The target is the DNA/RNA-binding protein Alba-like domain-containing protein from Trypanosoma.

Target sequence: MTTGKSDRPRNSVRVGYRGTKFLFVDITKHLLHDGEKEVYVSALGGAINEAVSVVEMLKDQQMVVVKKITTSRQVSEEPDDGPVDKIEIVVTKADGFDAKYEEQQKAREAKRLEKEKNEKEKATA

Starting minibinder sequence: SRLEILTRLFEDYLEPFQARFKAIEEKAKNAKSKKEKKEVEKEFKEYRKALALMLEYFGQLFARALQ

Folding the sequences together gives this model.
């Protein structure tokens, strides 16, 4: 157990805050690509739907397999808050993950290069 | 390279966050009622939390890449 400010396990992604689902999708993929055998996608209370959405997006891309789903109820450390519900979804690489990840990164770069080329051709036309 | 891929990913998320900030700024300029001003304040608060989380994760990822 590590003391100090960095309390989150390195293979854990806590999903929250609307407008960041794609971020958590990309972070999860990067962690799996970078050597993590499994990633714990978790969320508390109102953010639970977001965590489910992140995992479903990963499944739609055929990038992960769900290994385990755990629910729990945590007592809040805030004295006036009631207990809060938690979901924890453990995902692992789907077959072909590494090749698909590399294809996705190449596609991102190709789209950027095409956009830059089109802007140059338009400017010189 | 791992560092080049990570930098590209970070840049992909910086632009939407900058755009989100500008959109909230425009709402703040046009907020006239007390209700509108409270909504803008809530949007800034949510934005700051989302930005802090993004920076935390990328900070960890960059630290890994530099080991």
């Amino acid at each position: 157990m590590t003391t100090g400010k960095s309390d989150r396990p390195r293979n854990s992604v806590r999903v929250g805050y609307r407008g960041t689902k794609f971020l958590f999708v990309d972070i999860t993929k990067h962690l799996l690509h970078d050597g993590e055998k499994e990633v714990y996608v978790s969320a508390l209370g109102g953010a639970i739907n977001e965590a489910v959405s992140v995992v479903e997006m990963l499944k739609d891309q055929q990038m992960v397999v769900v290994k385990k789903i755990t629910t729990s109820r945590q007592v809040s450390e805030e004295p006036d808050d009631g207990p809060v519900d938690k979901i924890e979804i453990v995902v692992t690489k789907a077959d072909g993950f590494d090749a698909k990840y590399e294809e996705q990164q190449k596609a991102r770069e190709a789209k950027r290069l095409e956009k830059e080329k089109n802007e140059k051709e338009k400017a010189t036309a | 390279s791992r560092l080049e891929i990570l930098t590209r990913l970070f840049e992909d998320y910086l632009e939407p966050f900058q755009a989100r900030f500008k959109a909230i700024e425009e709402k703040a300029k046009n907020a006239k009622s007390k209700k509108e001003k409270k909504e803008v304040e809530k949007e800034f608060k949510e934005y700051r939390k989302a930005l802090a989380l993004m920076l935390e994760y990328f900070g960890q990822l960059f630290a890994r890449a530099l080991q």

All structures and effects on binding described here are computed predictions, not measurements.

The first candidate changes K to Q at position 49 and R to S at position 64, both in the binder's second helix. For binding to the target, the pair is predicted to be detrimental. In the starting design, binder K49 rests against target Y17, while binder R64 forms salt bridges with target D34 and E36 and lies against the like-charged target R10. The candidate cannot be placed on the target with confidence, so its new contacts are unknown. A short, neutral serine cannot keep those salt bridges, which may explain the loss, although position 49 may contribute too. The starting sequence remains the working design.

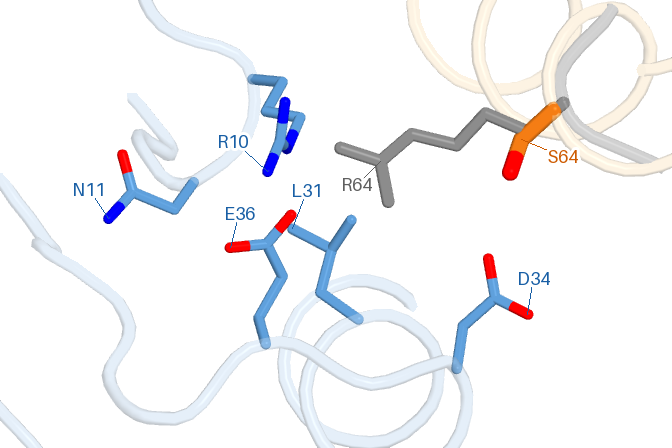
R to S at binder position 64, overlaid on the earlier pose, with the old side chain gray, the new one orange and target residues, including R10, D34 and E36, blue. Throughout, dashed lines are the polar contacts of just the one model drawn; some don't hold up in repeat predictions, and the text doesn't count them.

The next candidate changes E to K at position 46 and L to I at position 61, again in the second helix. With these substitutions, the binder's predicted hold on the target loosens. Binder E46 only grazes target R18, and binder L61 sits against target H30. No reliable arrangement emerges for the new complex. Lysine could be repelled by the arginine, and isoleucine, which branches closer to the backbone, could fit the histidine less well, but the effects cannot be separated.

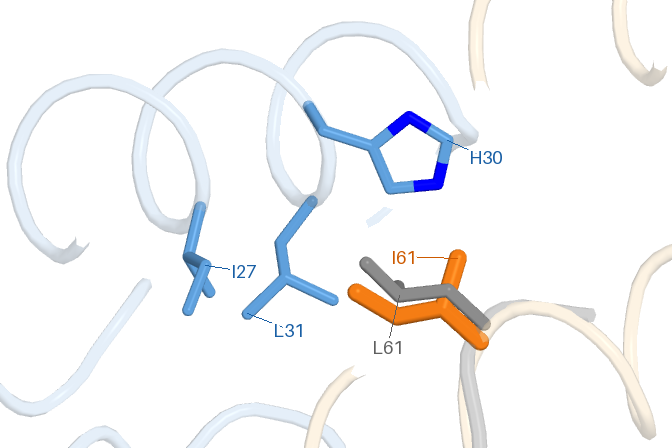
L to I at binder position 61, with target I27, H30 and L31.

Following a substitution of D to S at position 12, in the first helix, the binder is expected to bind the target more weakly. The aspartate forms salt bridges with R108 and R112 on a target helix. Where the serine would sit is uncertain, but it has no charge to offer these arginines, so lost electrostatic attraction is the likely cause. The working design keeps D12.

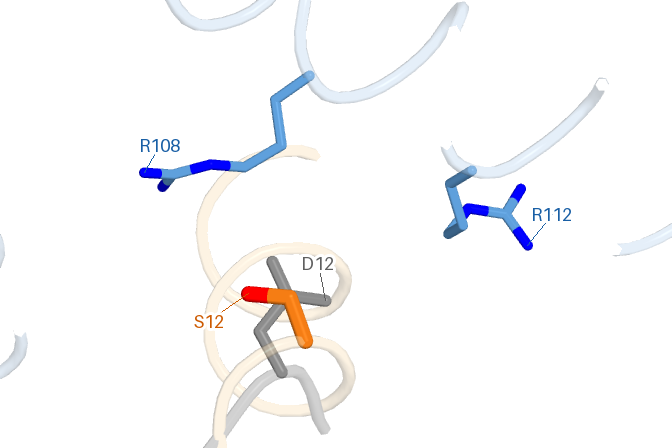
D to S at binder position 12, with target R108 and R112.

Changing L to G at position 9 together with D to G at position 12 is computed to be detrimental to binding. In the working design, L9 leans on target D26 and D12 pairs with target R108 and R112; the candidate has no dependable placement. Glycine removes both side chains and tends to destabilize helices, so lost contacts and a less ordered first helix are both plausible explanations.

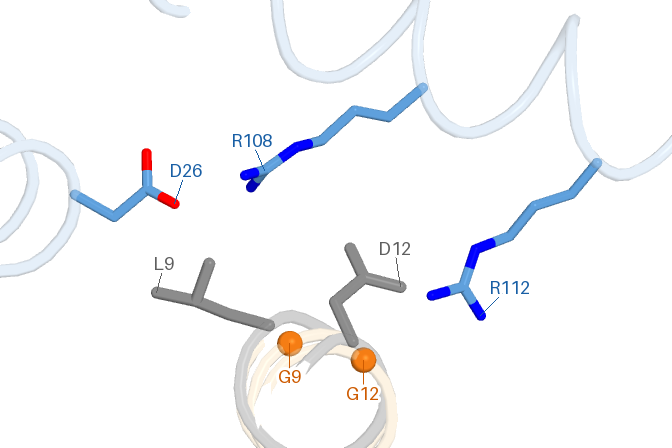
L to G at binder position 9 and D to G at position 12, overlaid on the earlier pose, with target D26, R108 and R112.

With L to D at position 9 and R to Y at position 64, the modelled hold on the target loosens. The new contacts are unresolved, but the old ones suggest difficulties at both sites. An aspartate at binder position 9 would bring negative charge beside target D26, and a tyrosine at position 64 would give up the salt bridges to target D34 and E36. Neither substitution is kept.

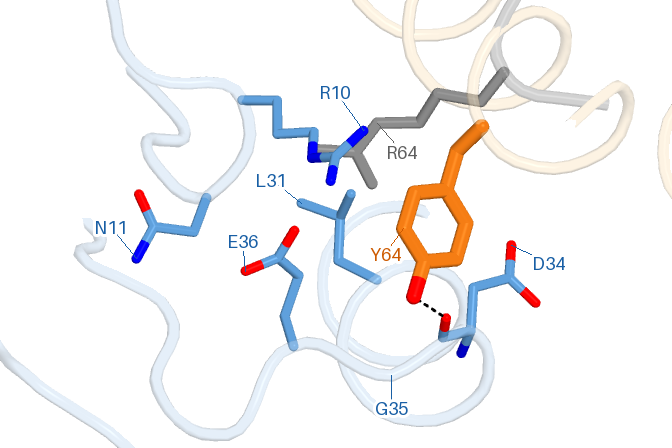
R to Y at binder position 64, with target residues including R10, D34 and E36.

Following P to A at position 16, in the first helix, the binder is predicted to bind more strongly. Neither residue makes a lasting contact with the target, and the salt bridges from binder E11 and D12 to target R112 disappear, so the contacts do not explain the gain. The benefit may lie within the binder: proline lacks the backbone hydrogen that a regular helix needs, whereas alanine is an excellent helix former. This candidate becomes the working design.

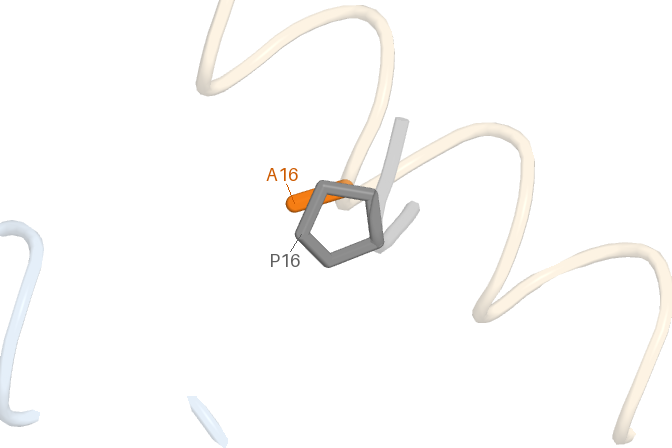
P to A at binder position 16, with no target residue near enough to be drawn.

For binding to the target, R to E at position 64 is predicted to be detrimental. In the working design, the arginine lies against target D34 and pairs with both D34 and E36. The glutamate instead rests on target R10 and forms a salt bridge with it, while sitting close to the negative charge of D34. This patch offers partners for either charge, but the new pairing apparently does not make up for the lost ones and the added repulsion. Binder R64 stays.

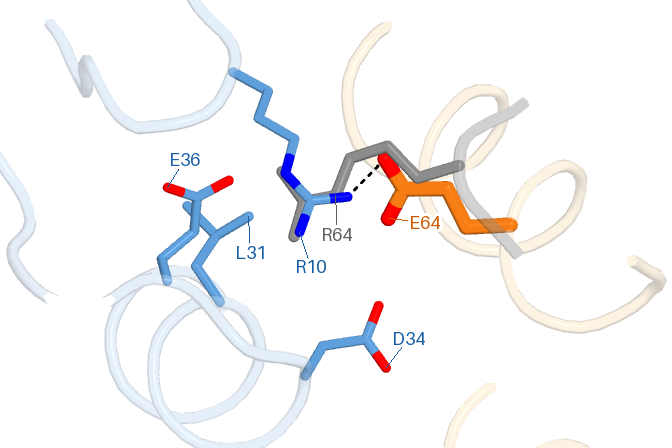
R to E at binder position 64, with target R10, L31, D34 and E36.

Another candidate combines R to K at position 20, in the first helix, with F to L at position 58, in the second. With these substitutions, the predicted hold loosens sharply. Binder R20 donates a hydrogen bond to the backbone of R18 in a target loop, and binder F58 presses against target L23. The candidate yields no trustworthy binding geometry. Although both substitutions are conservative, lysine has less reach and different hydrogen-bonding geometry, and leucine offers less surface than an aromatic ring. Either could matter.

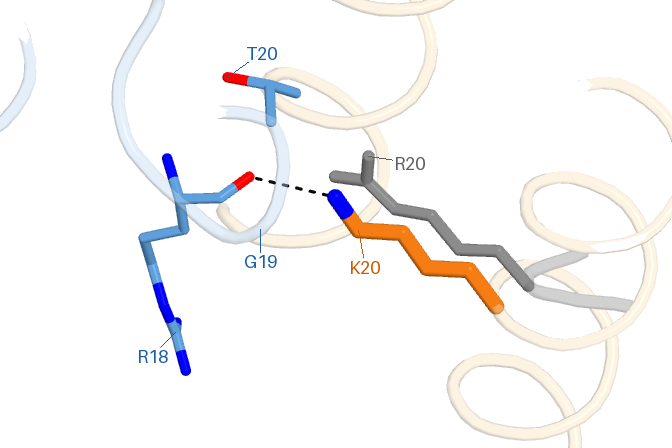
R to K at binder position 20, with target R18, G19 and T20.

Following F to I at position 17 and F to W at position 58, the binder is expected to bind far more weakly. These phenylalanines approach target L23 from different helices, F17 just brushing it and F58 packing against it. The positions of their replacements are uncertain. Tryptophan may be too bulky here, or isoleucine may disturb the binder's own packing. The working design retains both phenylalanines.

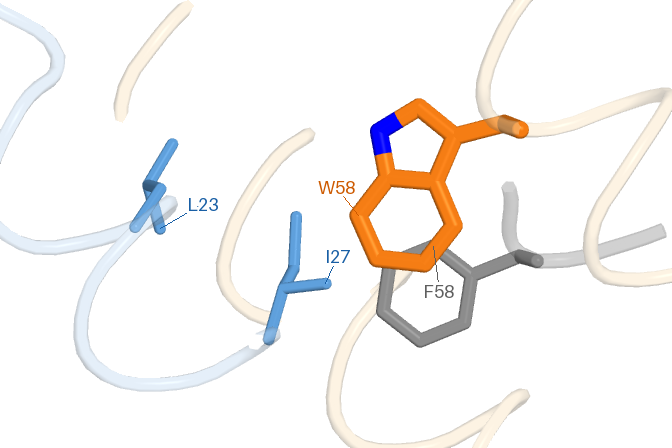
F to W at binder position 58, with target L23 and I27.

Changing Y to I at position 13 and Y to R at position 57 is computed to be highly detrimental to binding. Binder Y13 nestles against target F22, L23 and D26, hydrogen bonding to D26 and to the backbone of F22 and L23. Binder Y57 covers target V13, F24 and I27 and hydrogen bonds to the strand backbone at S12 and R14. No convincing complex is obtained after the change. Isoleucine has no polar group, and arginine would bring charge onto a hydrophobic patch, so each plausibly removes part of what tyrosine supplies.

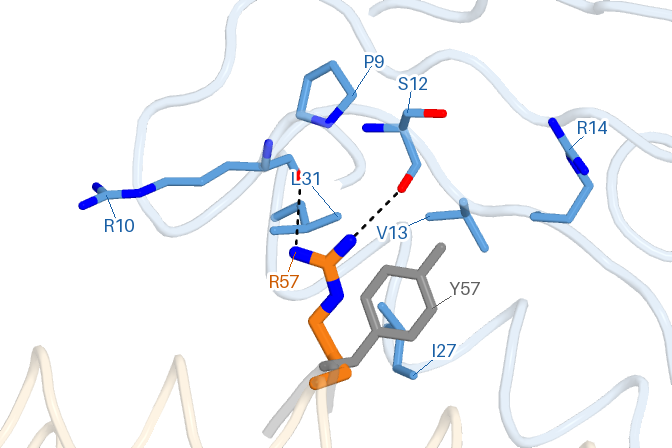
Y to R at binder position 57, with target residues including S12, V13, R14 and I27.

With Y to F at position 13 alone, the modelled hold loosens greatly. Phenylalanine keeps the ring that lies against target F22, L23 and D26, but lacks the hydroxyl that hydrogen bonds to them. The candidate cannot be reliably positioned, yet so large an effect from so small a change suggests that this site needs a polar partner as well as packing. The substitution is dropped.

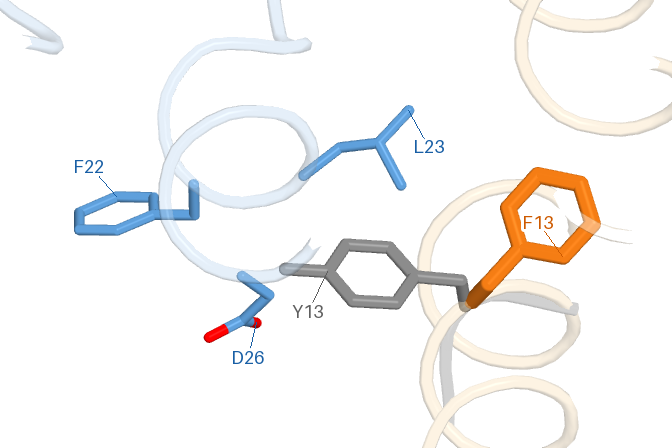
Y to F at binder position 13, overlaid on the earlier pose, with target F22, L23 and D26.

Following L to V at position 9 and F to L at position 17, both in the first helix, predicted binding is far weaker. Binder L9 rests on target D26 and binder F17 has only a glancing contact with target L23; the new contacts cannot be established. Valine is shorter than leucine and less suited to a helix, and losing the ring at position 17 may alter the binder's internal packing. Neither is tested alone, and neither is carried forward.

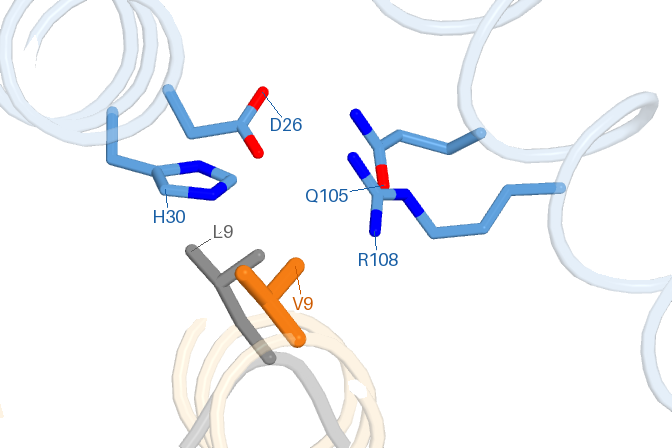
L to V at binder position 9, with target D26, H30, Q105 and R108.

For binding to the target, Y to H at position 13 together with Q to F at position 60 is predicted to be highly beneficial. Binder H13 gives up the tyrosine's bonds to the target backbone, but still packs against target F22, L23 and D26 and keeps the hydrogen bond to D26. In the second helix, Q60 scarcely reaches target R8, whereas F60 lies against target R10. Binder L9 also gains packing with target H30, and binder D12 with target R108.

A ring that can hydrogen bond to D26 may be what position 13 needs, which would fit tyrosine and histidine faring better than phenylalanine or isoleucine. Aromatic rings also pair well with arginine, so F60 may add a useful contact. The gain cannot be assigned to either substitution alone, and both enter the working design.

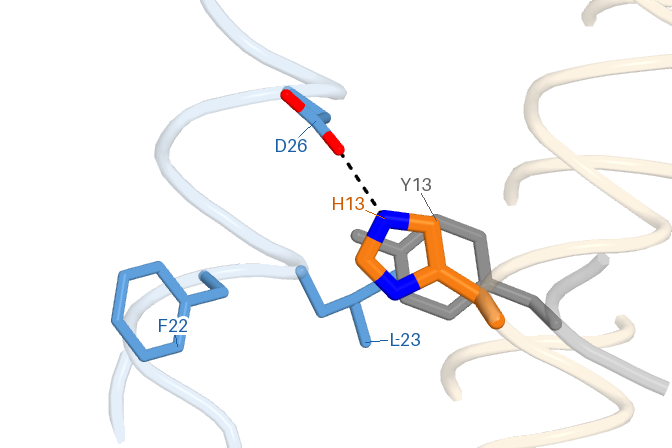
Y to H at binder position 13, with target F22, L23 and D26.

With L to F at position 53 and Y to E at position 57, a turn apart in the second helix, the computed hold loosens. Binder F53 keeps the leucine's contacts with target Y17 and F24 and adds L23. Binder E57 forms a salt bridge with target R8 and still touches I27, but loses the tyrosine's packing with target F24 and its hydrogen bond to the R14 backbone. Those losses may outweigh the new contacts, though the larger residue at position 53 could also carry a cost. The pair is set aside.

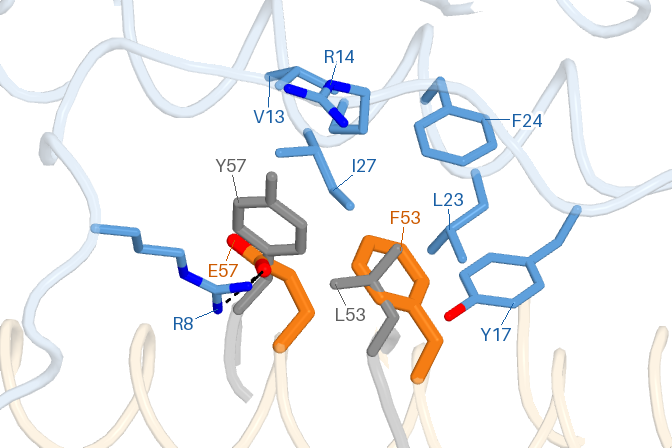
L to F at binder position 53 and Y to E at position 57, with target residues including R8, R14, Y17, F24 and I27.

Following E to Q at position 46 and L to Q at position 53, the binder is expected to bind more strongly. Where E46 only skims target R18, Q46 lies against it and hydrogen bonds to its backbone. Binder Q53 preserves the packing with target Y17 and F24 and adds a hydrogen bond to the backbone of target R14. Glutamine seems to suit these sites because its carbon chain can pack while its amide reaches available backbone groups. Their separate contributions are unknown, and both substitutions join the working design.

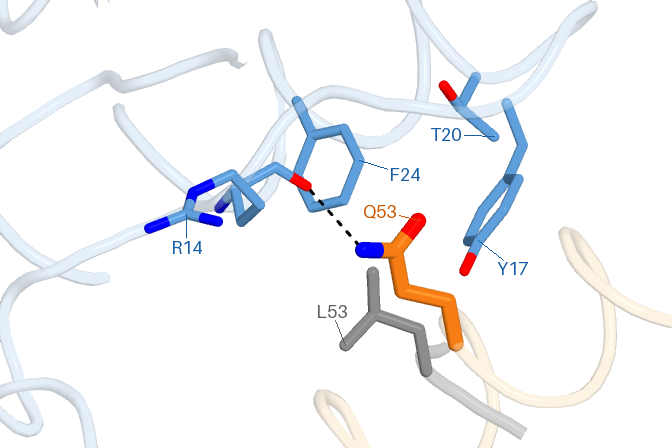
L to Q at binder position 53, with target R14, Y17, T20 and F24.

On its own, F to L at position 58 is predicted to be detrimental to binding. In the working design, F58 now rests against target I27. Leucine makes no persistent target contact, and binder L9 also loses its packing with target H30. The smaller side chain appears unable to span the gap, and may let the helices shift. The working design keeps F58.

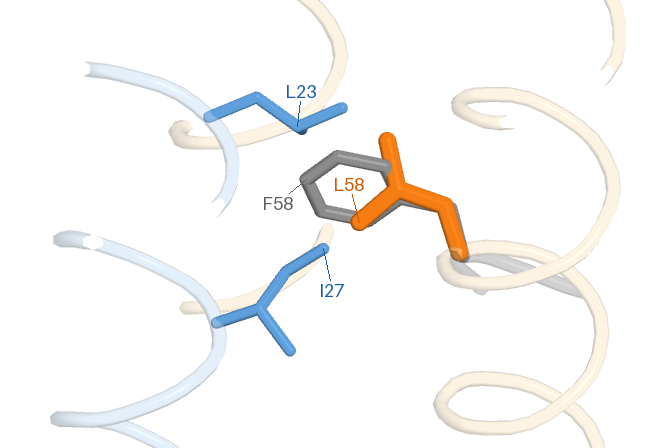
F to L at binder position 58, with target L23 and I27.

The best design therefore carries Y to H at position 13, P to A at position 16, E to Q at position 46, L to Q at position 53 and Q to F at position 60. It is predicted to bind far better than the starting design, and its interface is modelled with confidence.

Final sequence: SRLEILTRLFEDHLEAFQARFKAIEEKAKNAKSKKEKKEVEKEFKQYRKALAQMLEYFGFLFARALQ

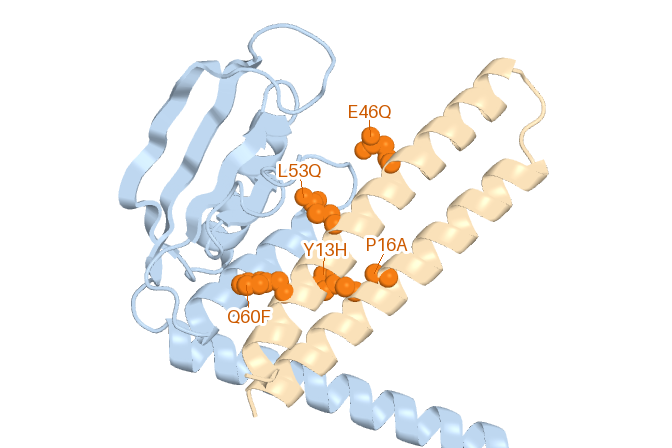
The whole final complex, with the target pale blue, the binder pale orange and the side chains that differ from the start shown as orange spheres.

The predictions favor a binder that covers the target's helical surface around L23, F24, I27 and H30 with substantial hydrophobic side chains, here M54, Y57, F58 and L61 from the second helix and L6 and L9 from the first. They also favor residues that pack and hydrogen bond at once: a polar ring at binder position 13 for target D26, tyrosine at 57 and glutamine at 53 for the strand backbone around target R14, and glutamine at 46 and arginine at 20 for the loop backbone at target R18. Around these, they favor binder D12 facing target R108, binder R64 facing target D34 and E36, and an aromatic ring at 60 against target R10. The gains with H13 and F60, and with Q46 and Q53, are established only as pairs.

The same predictions argue against proline at binder position 16, a purely nonpolar side chain at 13, shrinking F58, removing the charge at 12 or reversing it at 64. Replacing binder L9, F17 or Y57, or enlarging F58, also fares poorly, though each is tried only alongside another substitution.